# Side-chain replacements in a minibinder against an SgcJ/EcaC family oxidoreductase

A valine, set between a glutamate and a phenylalanine on a target helix, marks this binding site. The target is an SgcJ/EcaC family oxidoreductase from Microcoleaceae, and the binder is a 64-residue design with two helices and a C-terminal loop. All structures and binding effects here are computed, and none has been measured.

Target: MKAQVFSLLITLLLVSGCTNQSNTAATSPASEANNSQKVVPVNTQVVAANPEESKKEVAATTQKWIDTVTSGKPNVVDEVVALYSPDALLWATVSKQKRDSSQELRDYFEVFAKLPELKAEGYKPVIRVYNNVAINSGYYTFTYKGEGNKKKAVPARYTFVYVKGNDGKWMIVEHHSSAIPKAPENLKPAVD

Starting binder: NDDDEDDLEKMYDMFDKMIPEMRKFIKANGLDPNSEEDHEKAKEFIRQFLNKYGGNFGFDDDDQ

This is the structural model for those sequences.
Amino acid sequence: MKAQVFSLLITLLLVSGCTNQSNTAATSPASEANNSQKVVPVNTQVVAANPEESKKEVAATTQKWIDTVTSGKPNVVDEVVALYSPDALLWATVSKQKRDSSQELRDYFEVFAKLPELKAEGYKPVIRVYNNVAINSGYYTFTYKGEGNKKKAVPARYTFVYVKGNDGKWMIVEHHSSAIPKAPENLKPAVD
Amino acid sequence: NDDDEDDLEKMYDMFDKMIPEMRKFIKANGLDPNSEEDHEKAKEFIRQFLNKYGGNFGFDDDDQ
């Protein structure tokens, strides 16, 4: 850990010496990489060249999130947080707090992903793809063993928003999950 | 008061209490995310918290 700090300092010294020209003098590499003028509006875009393949990828990506968060593995928190973009927002089912940093996501999953016998069921996605953006909305129910080893269920409605990066990965940029309110006894919950 | 709102508020309170306590527990014990032993310690901490403080979140499921 200490050696990596020294390495980073040496690297930075080598780079900074060459770019002290003017505000207009960016040497060519940096300006080539950033074409911010190519923002594509979601609602007017030609759907990706193979939208059915993209739907399959997104469905599998959400399934991976479900499998990861319920995996019970020692490294579950690292693995589930890695599915989120660095700028992602999480509005979690069972916490009042917005979570918009790596640490806040970790804090949440250090508890949620380690609930006794955490399982998921009833995953029913509706996936829409708009070029490199995808929205997966639907239902899932989490179950776990609570006080006295009693099975508890948290039926929820979710929305995942994904952006496909240049590396071809669909990353979570927004995840909203809300518990379904307890229905009056004479009404069915909206969960299938 | 609506019983559904009371249940949701208890659910959020319990979970939001547990998060800072888990963070303290992890830090105080230097838990290693790659250690199966430390992972079991974290899971046991949660189980004890759920048993001690009651009012677990979610609905009771008949499939016990």

Every replacement is in the binder. Each variant is built on the working design, the best so far, and its replacements are kept only if predicted binding improves.

## 1. p.Asp16Tyr and p.Ile26Thr

For this variant, predicted binding deteriorates. In helix 1, Asp16 hydrogen-bonds to target Ser95 and the Lys96 backbone, whereas tyrosine only grazes target Gln97. Thr26 loses the isoleucine's packing on target Glu110. The binder's Asp13 salt bridge to target Lys96 and its Ile19 contact with target Val111 also disappear. Either replacement could be responsible.

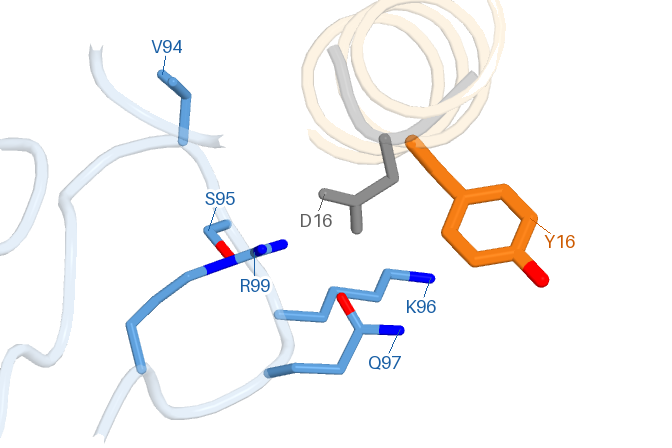
p.Asp16Tyr near target Ser95, Lys96 and Gln97, with the old side chain gray, the new one orange and target residues blue. Only one of the repeated predictions is pictured each time, with dashes for its possible hydrogen bonds; the text goes by what most predictions agree on, which may be fewer bonds.

## 2. p.Arg47Lys and p.Asp60Glu

The expected effect of this pair is that binding gets neither stronger nor weaker. In helix 2, Lys47 packs on target Pro116, which arginine only brushes. In the loop, Glu60 moves the salt bridge from target Lys152 to Lys150, while Phe57 loses target Val154. Both charges are conserved, which may explain the tolerance.

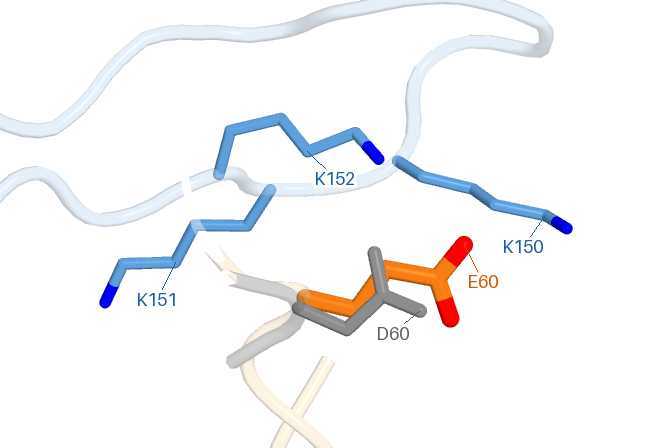
p.Asp60Glu beside target Lys150, Lys151 and Lys152.

## 3. p.His39Phe

Applied to the working design, p.His39Phe is predicted to be binding-neutral. Both rings rest on target Gly72, Lys73, Pro74 and Lys114, but phenylalanine cannot make the histidine's hydrogen bonds to the backbone of Gly72 and Lys73. Ring packing appears sufficient at this helix 2 position.

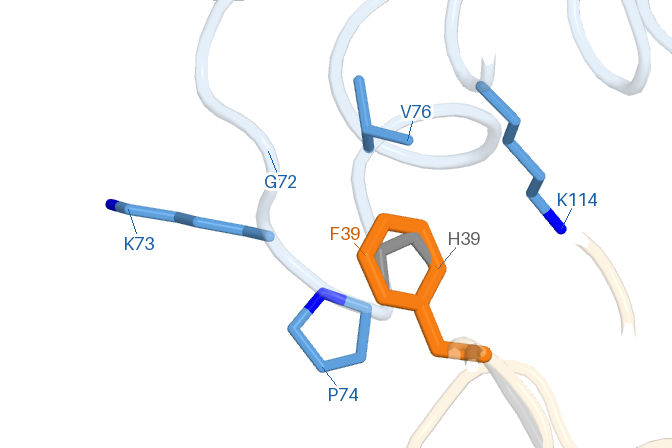
p.His39Phe with target Gly72, Lys73, Pro74 and Lys114.

## 4. p.Asp61Glu

For p.Asp61Glu, modeled binding persists essentially unchanged. The longer loop residue loses its salt bridge to target Lys151 but keeps their backbone hydrogen bond and its packing on target Lys151 and Ala153. Either acid sits near the like charge of target Glu121.

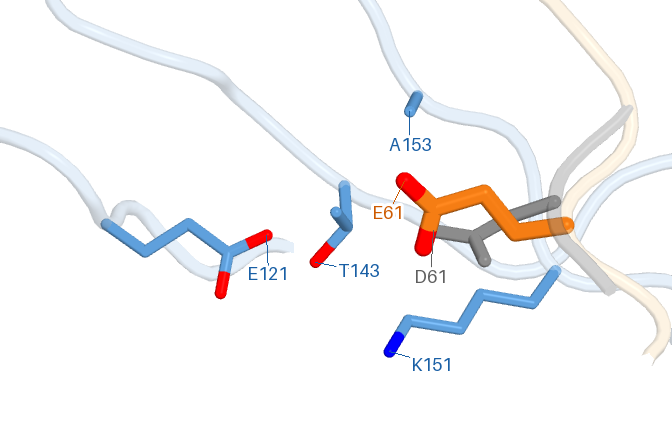
p.Asp61Glu among target Glu121, Lys151 and Ala153.

## 5. p.Phe15Tyr

The predicted effect of p.Phe15Tyr is that binding gets weaker. Phe15, in helix 1, lies against target Val94, Tyr108, Val111 and Phe112. With tyrosine, the binder adopts another pose and keeps only Val111 from that group. This hydrophobic patch plausibly lacks room or a polar partner for the added hydroxyl.

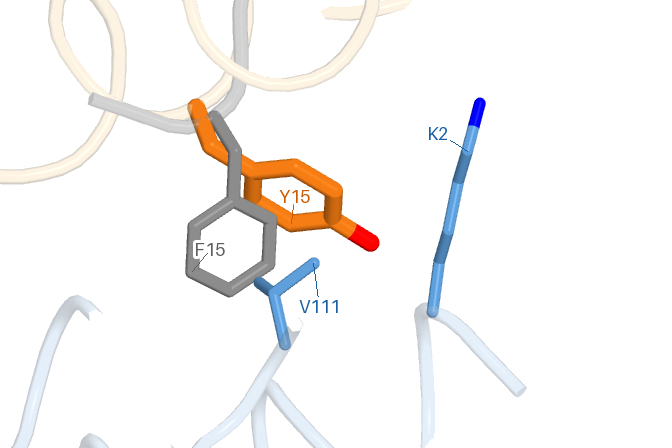
p.Phe15Tyr near target Lys2 and Val111, with the earlier binder superposed on the variant's pose.

## 6. p.Arg23Ser

Applied to the working design, p.Arg23Ser is computed to leave binding about the same. Arg23 reaches from helix 1 into a salt bridge with target Asp107, which the short serine scarcely meets. Binder Asp61 also moves away from target Glu121, so relief of that repulsion could mask a loss.

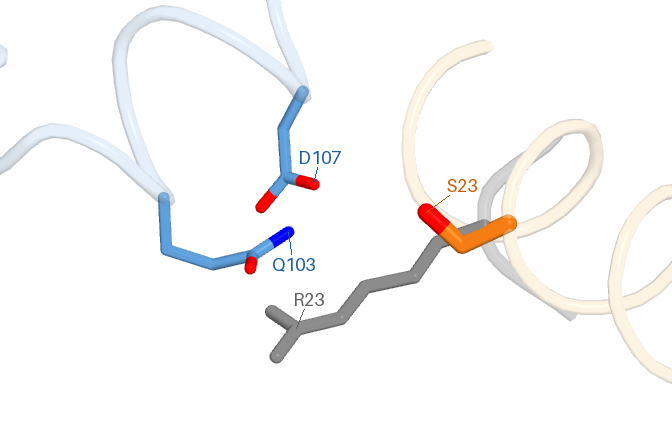
p.Arg23Ser opposite target Gln103 and Asp107.

## 7. p.Asp16Glu and p.Asn51Asp

For this variant, binding is expected to hold steady. Glu16 retains the hydrogen bonds to target Ser95 and Lys96 and adds a salt bridge to target Arg99. Asp51, in helix 2, still bonds to the target Gly148 backbone. Elsewhere, Phe59 gains target Pro181 and Lys43 loses target Lys114. Unlike Tyr16, glutamate preserves the carboxylate that seems to suit this target loop.

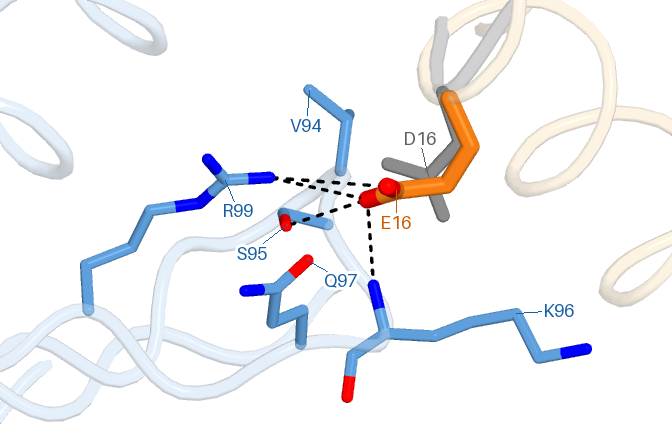
p.Asp16Glu with target Ser95, Lys96 and Arg99.

## 8. p.Asp60Asn and p.Asp63Glu

The modeled effect of these loop replacements is little change in binding. Asn60 hydrogen-bonds to target Lys152 in place of the salt bridge, and Glu63 gives up a marginal contact with target Lys151. Phe15 additionally packs on target Ser95. A charge at position 60 appears optional.

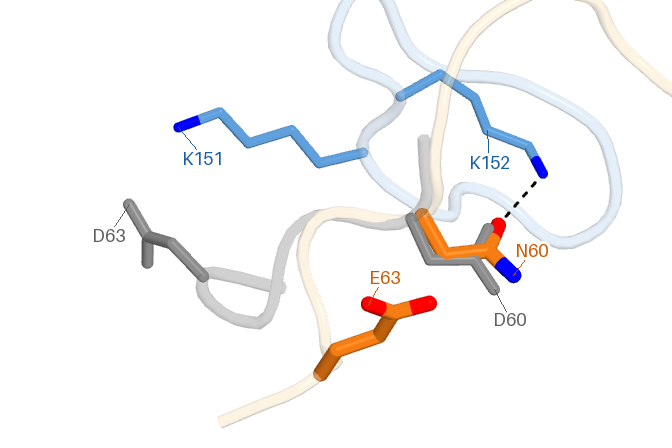
p.Asp60Asn and p.Asp63Glu near target Lys151 and Lys152.

## 9. p.Arg23His

Applied to the working design, p.Arg23His is predicted neither to favor nor to disfavor binding. Histidine loses the salt bridge to target Asp107 and finds no lasting partner. Together with the serine result, this suggests that the bridge contributes little, as is common for ion pairs that compete with water.

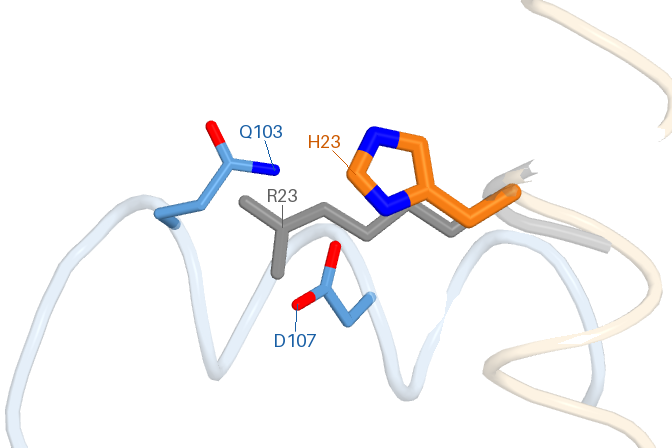
p.Arg23His opposite target Gln103 and Asp107.

## 10. p.Glu9Gln

For p.Glu9Gln, computed binding stays about level. The neutral amide in helix 1 reduces a salt bridge with target Lys96 to a glancing contact. Binder Asp13 also pairs with that lysine, perhaps making Glu9 redundant.

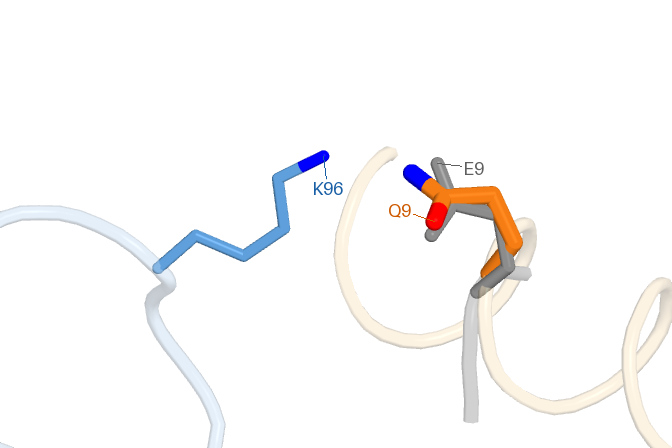
p.Glu9Gln beside target Lys96.

## 11. p.Tyr12Phe and p.Arg23Ala

The expected effect of this pair is that binding remains comparable. In helix 1, Phe12 keeps the tyrosine's packing on target Val94 and Lys96 but not Ser95, and Ala23 cannot form a salt bridge with target Asp107. Binder Phe15, Asp16 and Lys43 also shed some packing. The Tyr12 hydroxyl seems dispensable.

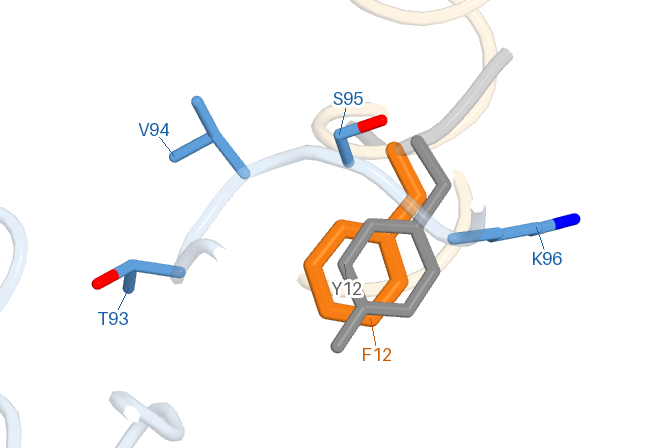
p.Tyr12Phe against target Val94, Ser95 and Lys96.

## 12. p.Ile19Leu and p.Gly54Ile

Applied to the working design, this pair is predicted to disfavor binding strongly. Leu19, in helix 1, meets the same target residues as isoleucine: Asp107, Tyr108 and Val111. Ile54 loses the glycine's faint contact with target Glu147. These contacts do not explain the drop. A branched side chain might strain the end of helix 2, but neither replacement is tested alone.

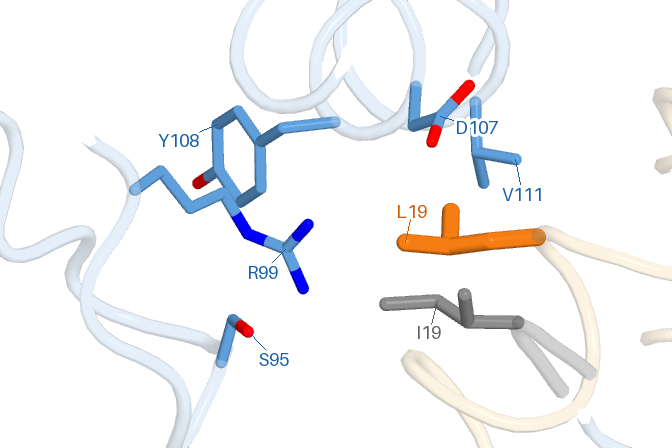
p.Ile19Leu against target Asp107, Tyr108 and Val111.

## 13. p.Gly55Gln

For p.Gly55Gln, predicted binding improves, and the variant becomes the working design. Gly55 grazes target Glu147, while glutamine has no persistent target contact, so no new interaction at this position explains the gain. Glutamine favors helices more than glycine does and may steady the end of helix 2.

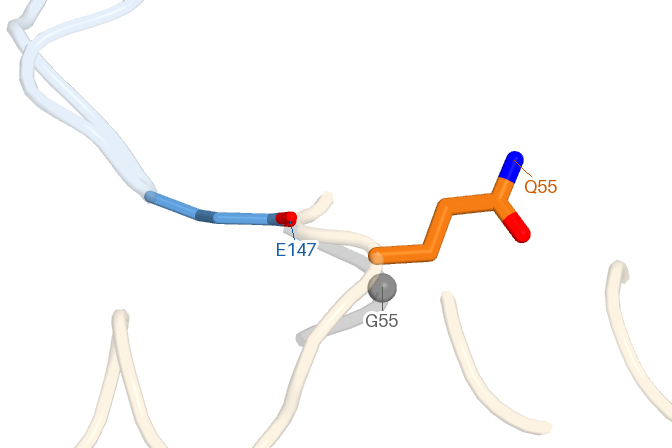
p.Gly55Gln near target Glu147.

## 14. p.Glu9Leu and p.Phe15Leu

The predicted effect of this pair is that binding gets much weaker. Leu9 packs on target Lys96, which Glu9 now only skims. Phe15 in the working design covers target Val94, Tyr108, Val111, Phe112 and Leu115, but Leu15, in a changed pose, meets target Val5, Leu9 and Val111. Leucine may fill the original patch poorly, although the position 9 replacement could contribute.

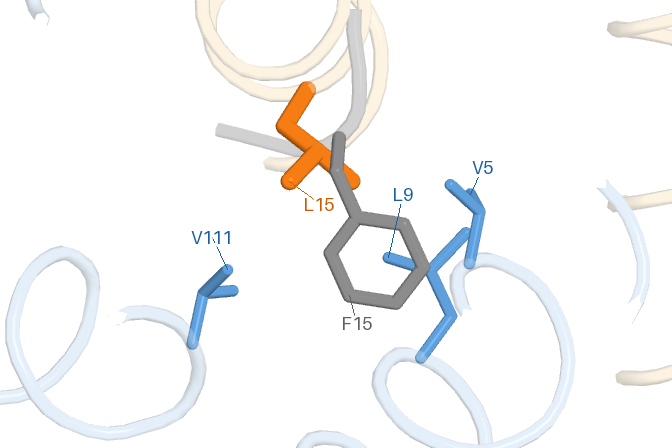
p.Phe15Leu with target Val5, Leu9 and Val111, the earlier binder superposed on the variant's pose.

## 15. p.Ala42Gln

Applied to the working design, p.Ala42Gln is expected to be binding-neutral. Glutamine extends from helix 2 to pack on and hydrogen-bond with target Lys114, which alanine hardly reaches. Meanwhile, Arg23 loses its packing on target Gln103. The new bond may simply replace bonds to water.

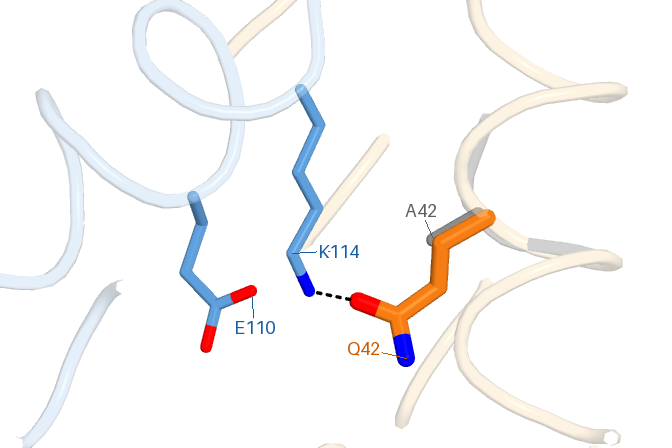
p.Ala42Gln near target Glu110 and Lys114.

## 16. p.Glu9Ile and p.Phe15Asp

For this variant, predicted binding deteriorates sharply. No reliable placement of the binder emerges, so new contacts cannot be assigned. Glu9 has only a light contact with target Lys96 to lose, whereas Asp15 substitutes a small charged group for the ring on the hydrophobic patch. That mismatch is the likelier cause, though it is not isolated.

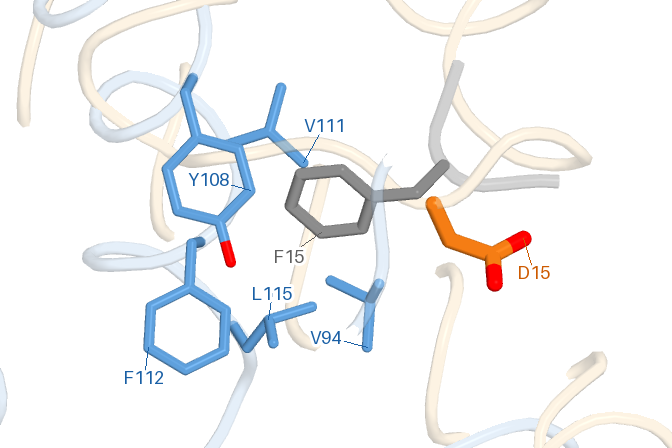
p.Phe15Asp with target Val94, Tyr108, Val111, Phe112 and Leu115, the variant superposed on the earlier design's pose.

## 17. p.Phe15Gln and p.Phe57Leu

The computed effect of this pair is that binding gets weaker. Gln15 keeps only target Val94 and Tyr108. In the loop, Phe57 packs on target Val94, Leu115, Tyr144 and Val154 and makes a backbone hydrogen bond to Tyr144, all of which Leu57 loses. Binder Asp13, Leu50 and Asn56 also lose contacts, while Leu8 gains target Ala179. Reduced hydrophobic coverage is a plausible cause, and either replacement may contribute.

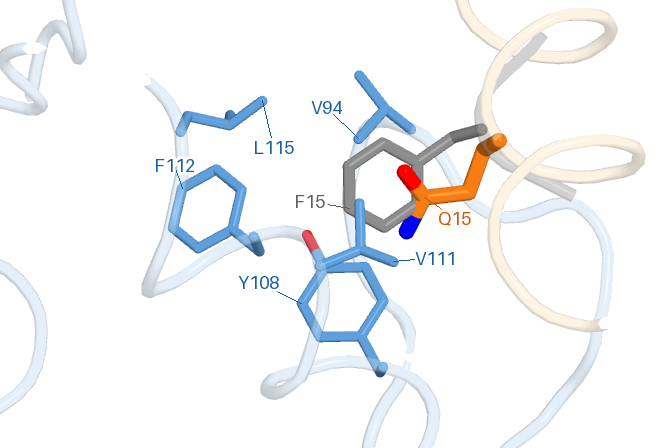
p.Phe15Gln with target Val94, Tyr108, Val111, Phe112 and Leu115.

## 18. p.Asn1Gly and p.Asp4Ser

Applied to the working design, this pair is predicted to favor binding, and both replacements are kept. Neither N-terminal position holds a stable target contact before or after. Binder Met11 gains target Val154, while Asp13 loses its salt bridge to target Lys96 and Phe15 loses target Tyr108 and Phe112. These shifts do not clearly explain the improvement, and neither replacement can be credited alone.

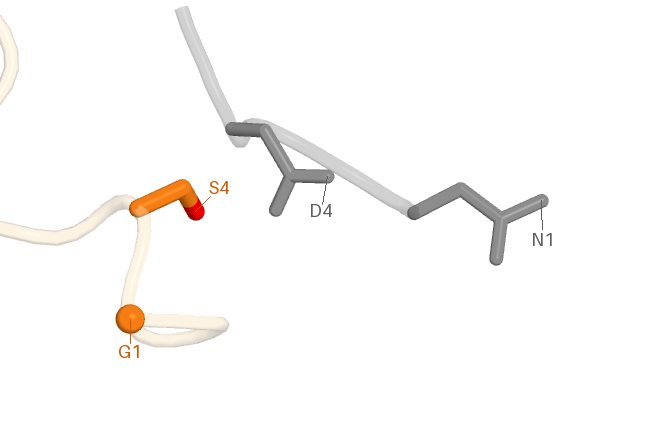
p.Asn1Gly and p.Asp4Ser, with the earlier binder superposed on the variant's pose and no target residue close enough to draw.

## The resulting design

The best design carries p.Asn1Gly, p.Asp4Ser and p.Gly55Gln. It is predicted to bind better than the starting binder, with a confidently modeled interface.

Final binder: GDDSEDDLEKMYDMFDKMIPEMRKFIKANGLDPNSEEDHEKAKEFIRQFLNKYGQNFGFDDDDQ

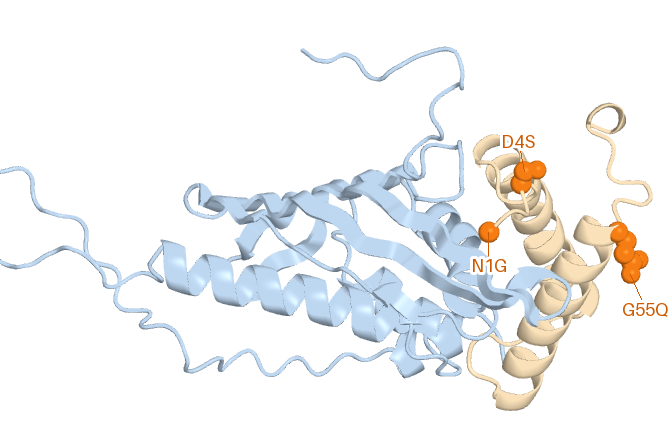
The whole final complex, with the target pale blue, the binder pale orange and side chains that differ from the start as orange spheres.

## What this target wants from a binder

The predictions favor phenylalanine at binder position 15, finally resting on target Val94, Val111, Leu115 and Tyr144. Around it, hydrophobic Met11, Tyr12, Met18, Ile19, Met22, Ile46 and Leu50 cover this patch and its edges, although most are never varied. Positions 12 and 39 each accept either ring tried. Position 16 accepts either acid, bonding to target Ser95 and Lys96, and asparagine or aspartate at 51 bonds to the target Gly148 backbone.

Salt bridges from binder positions 9, 23, 60 and 61 appear individually expendable, and the C-terminal loop is not among the final model's contacts. The predicted gains come from positions without steady target contacts: glutamine at 55, and Gly1 together with Ser4.

Above all, the predictions argue against replacing Phe15, even with tyrosine. They also disfavor Tyr16 with Thr26, Gln15 with Leu57 and, strongly, Leu19 with Ile54, without separating the members of each pair.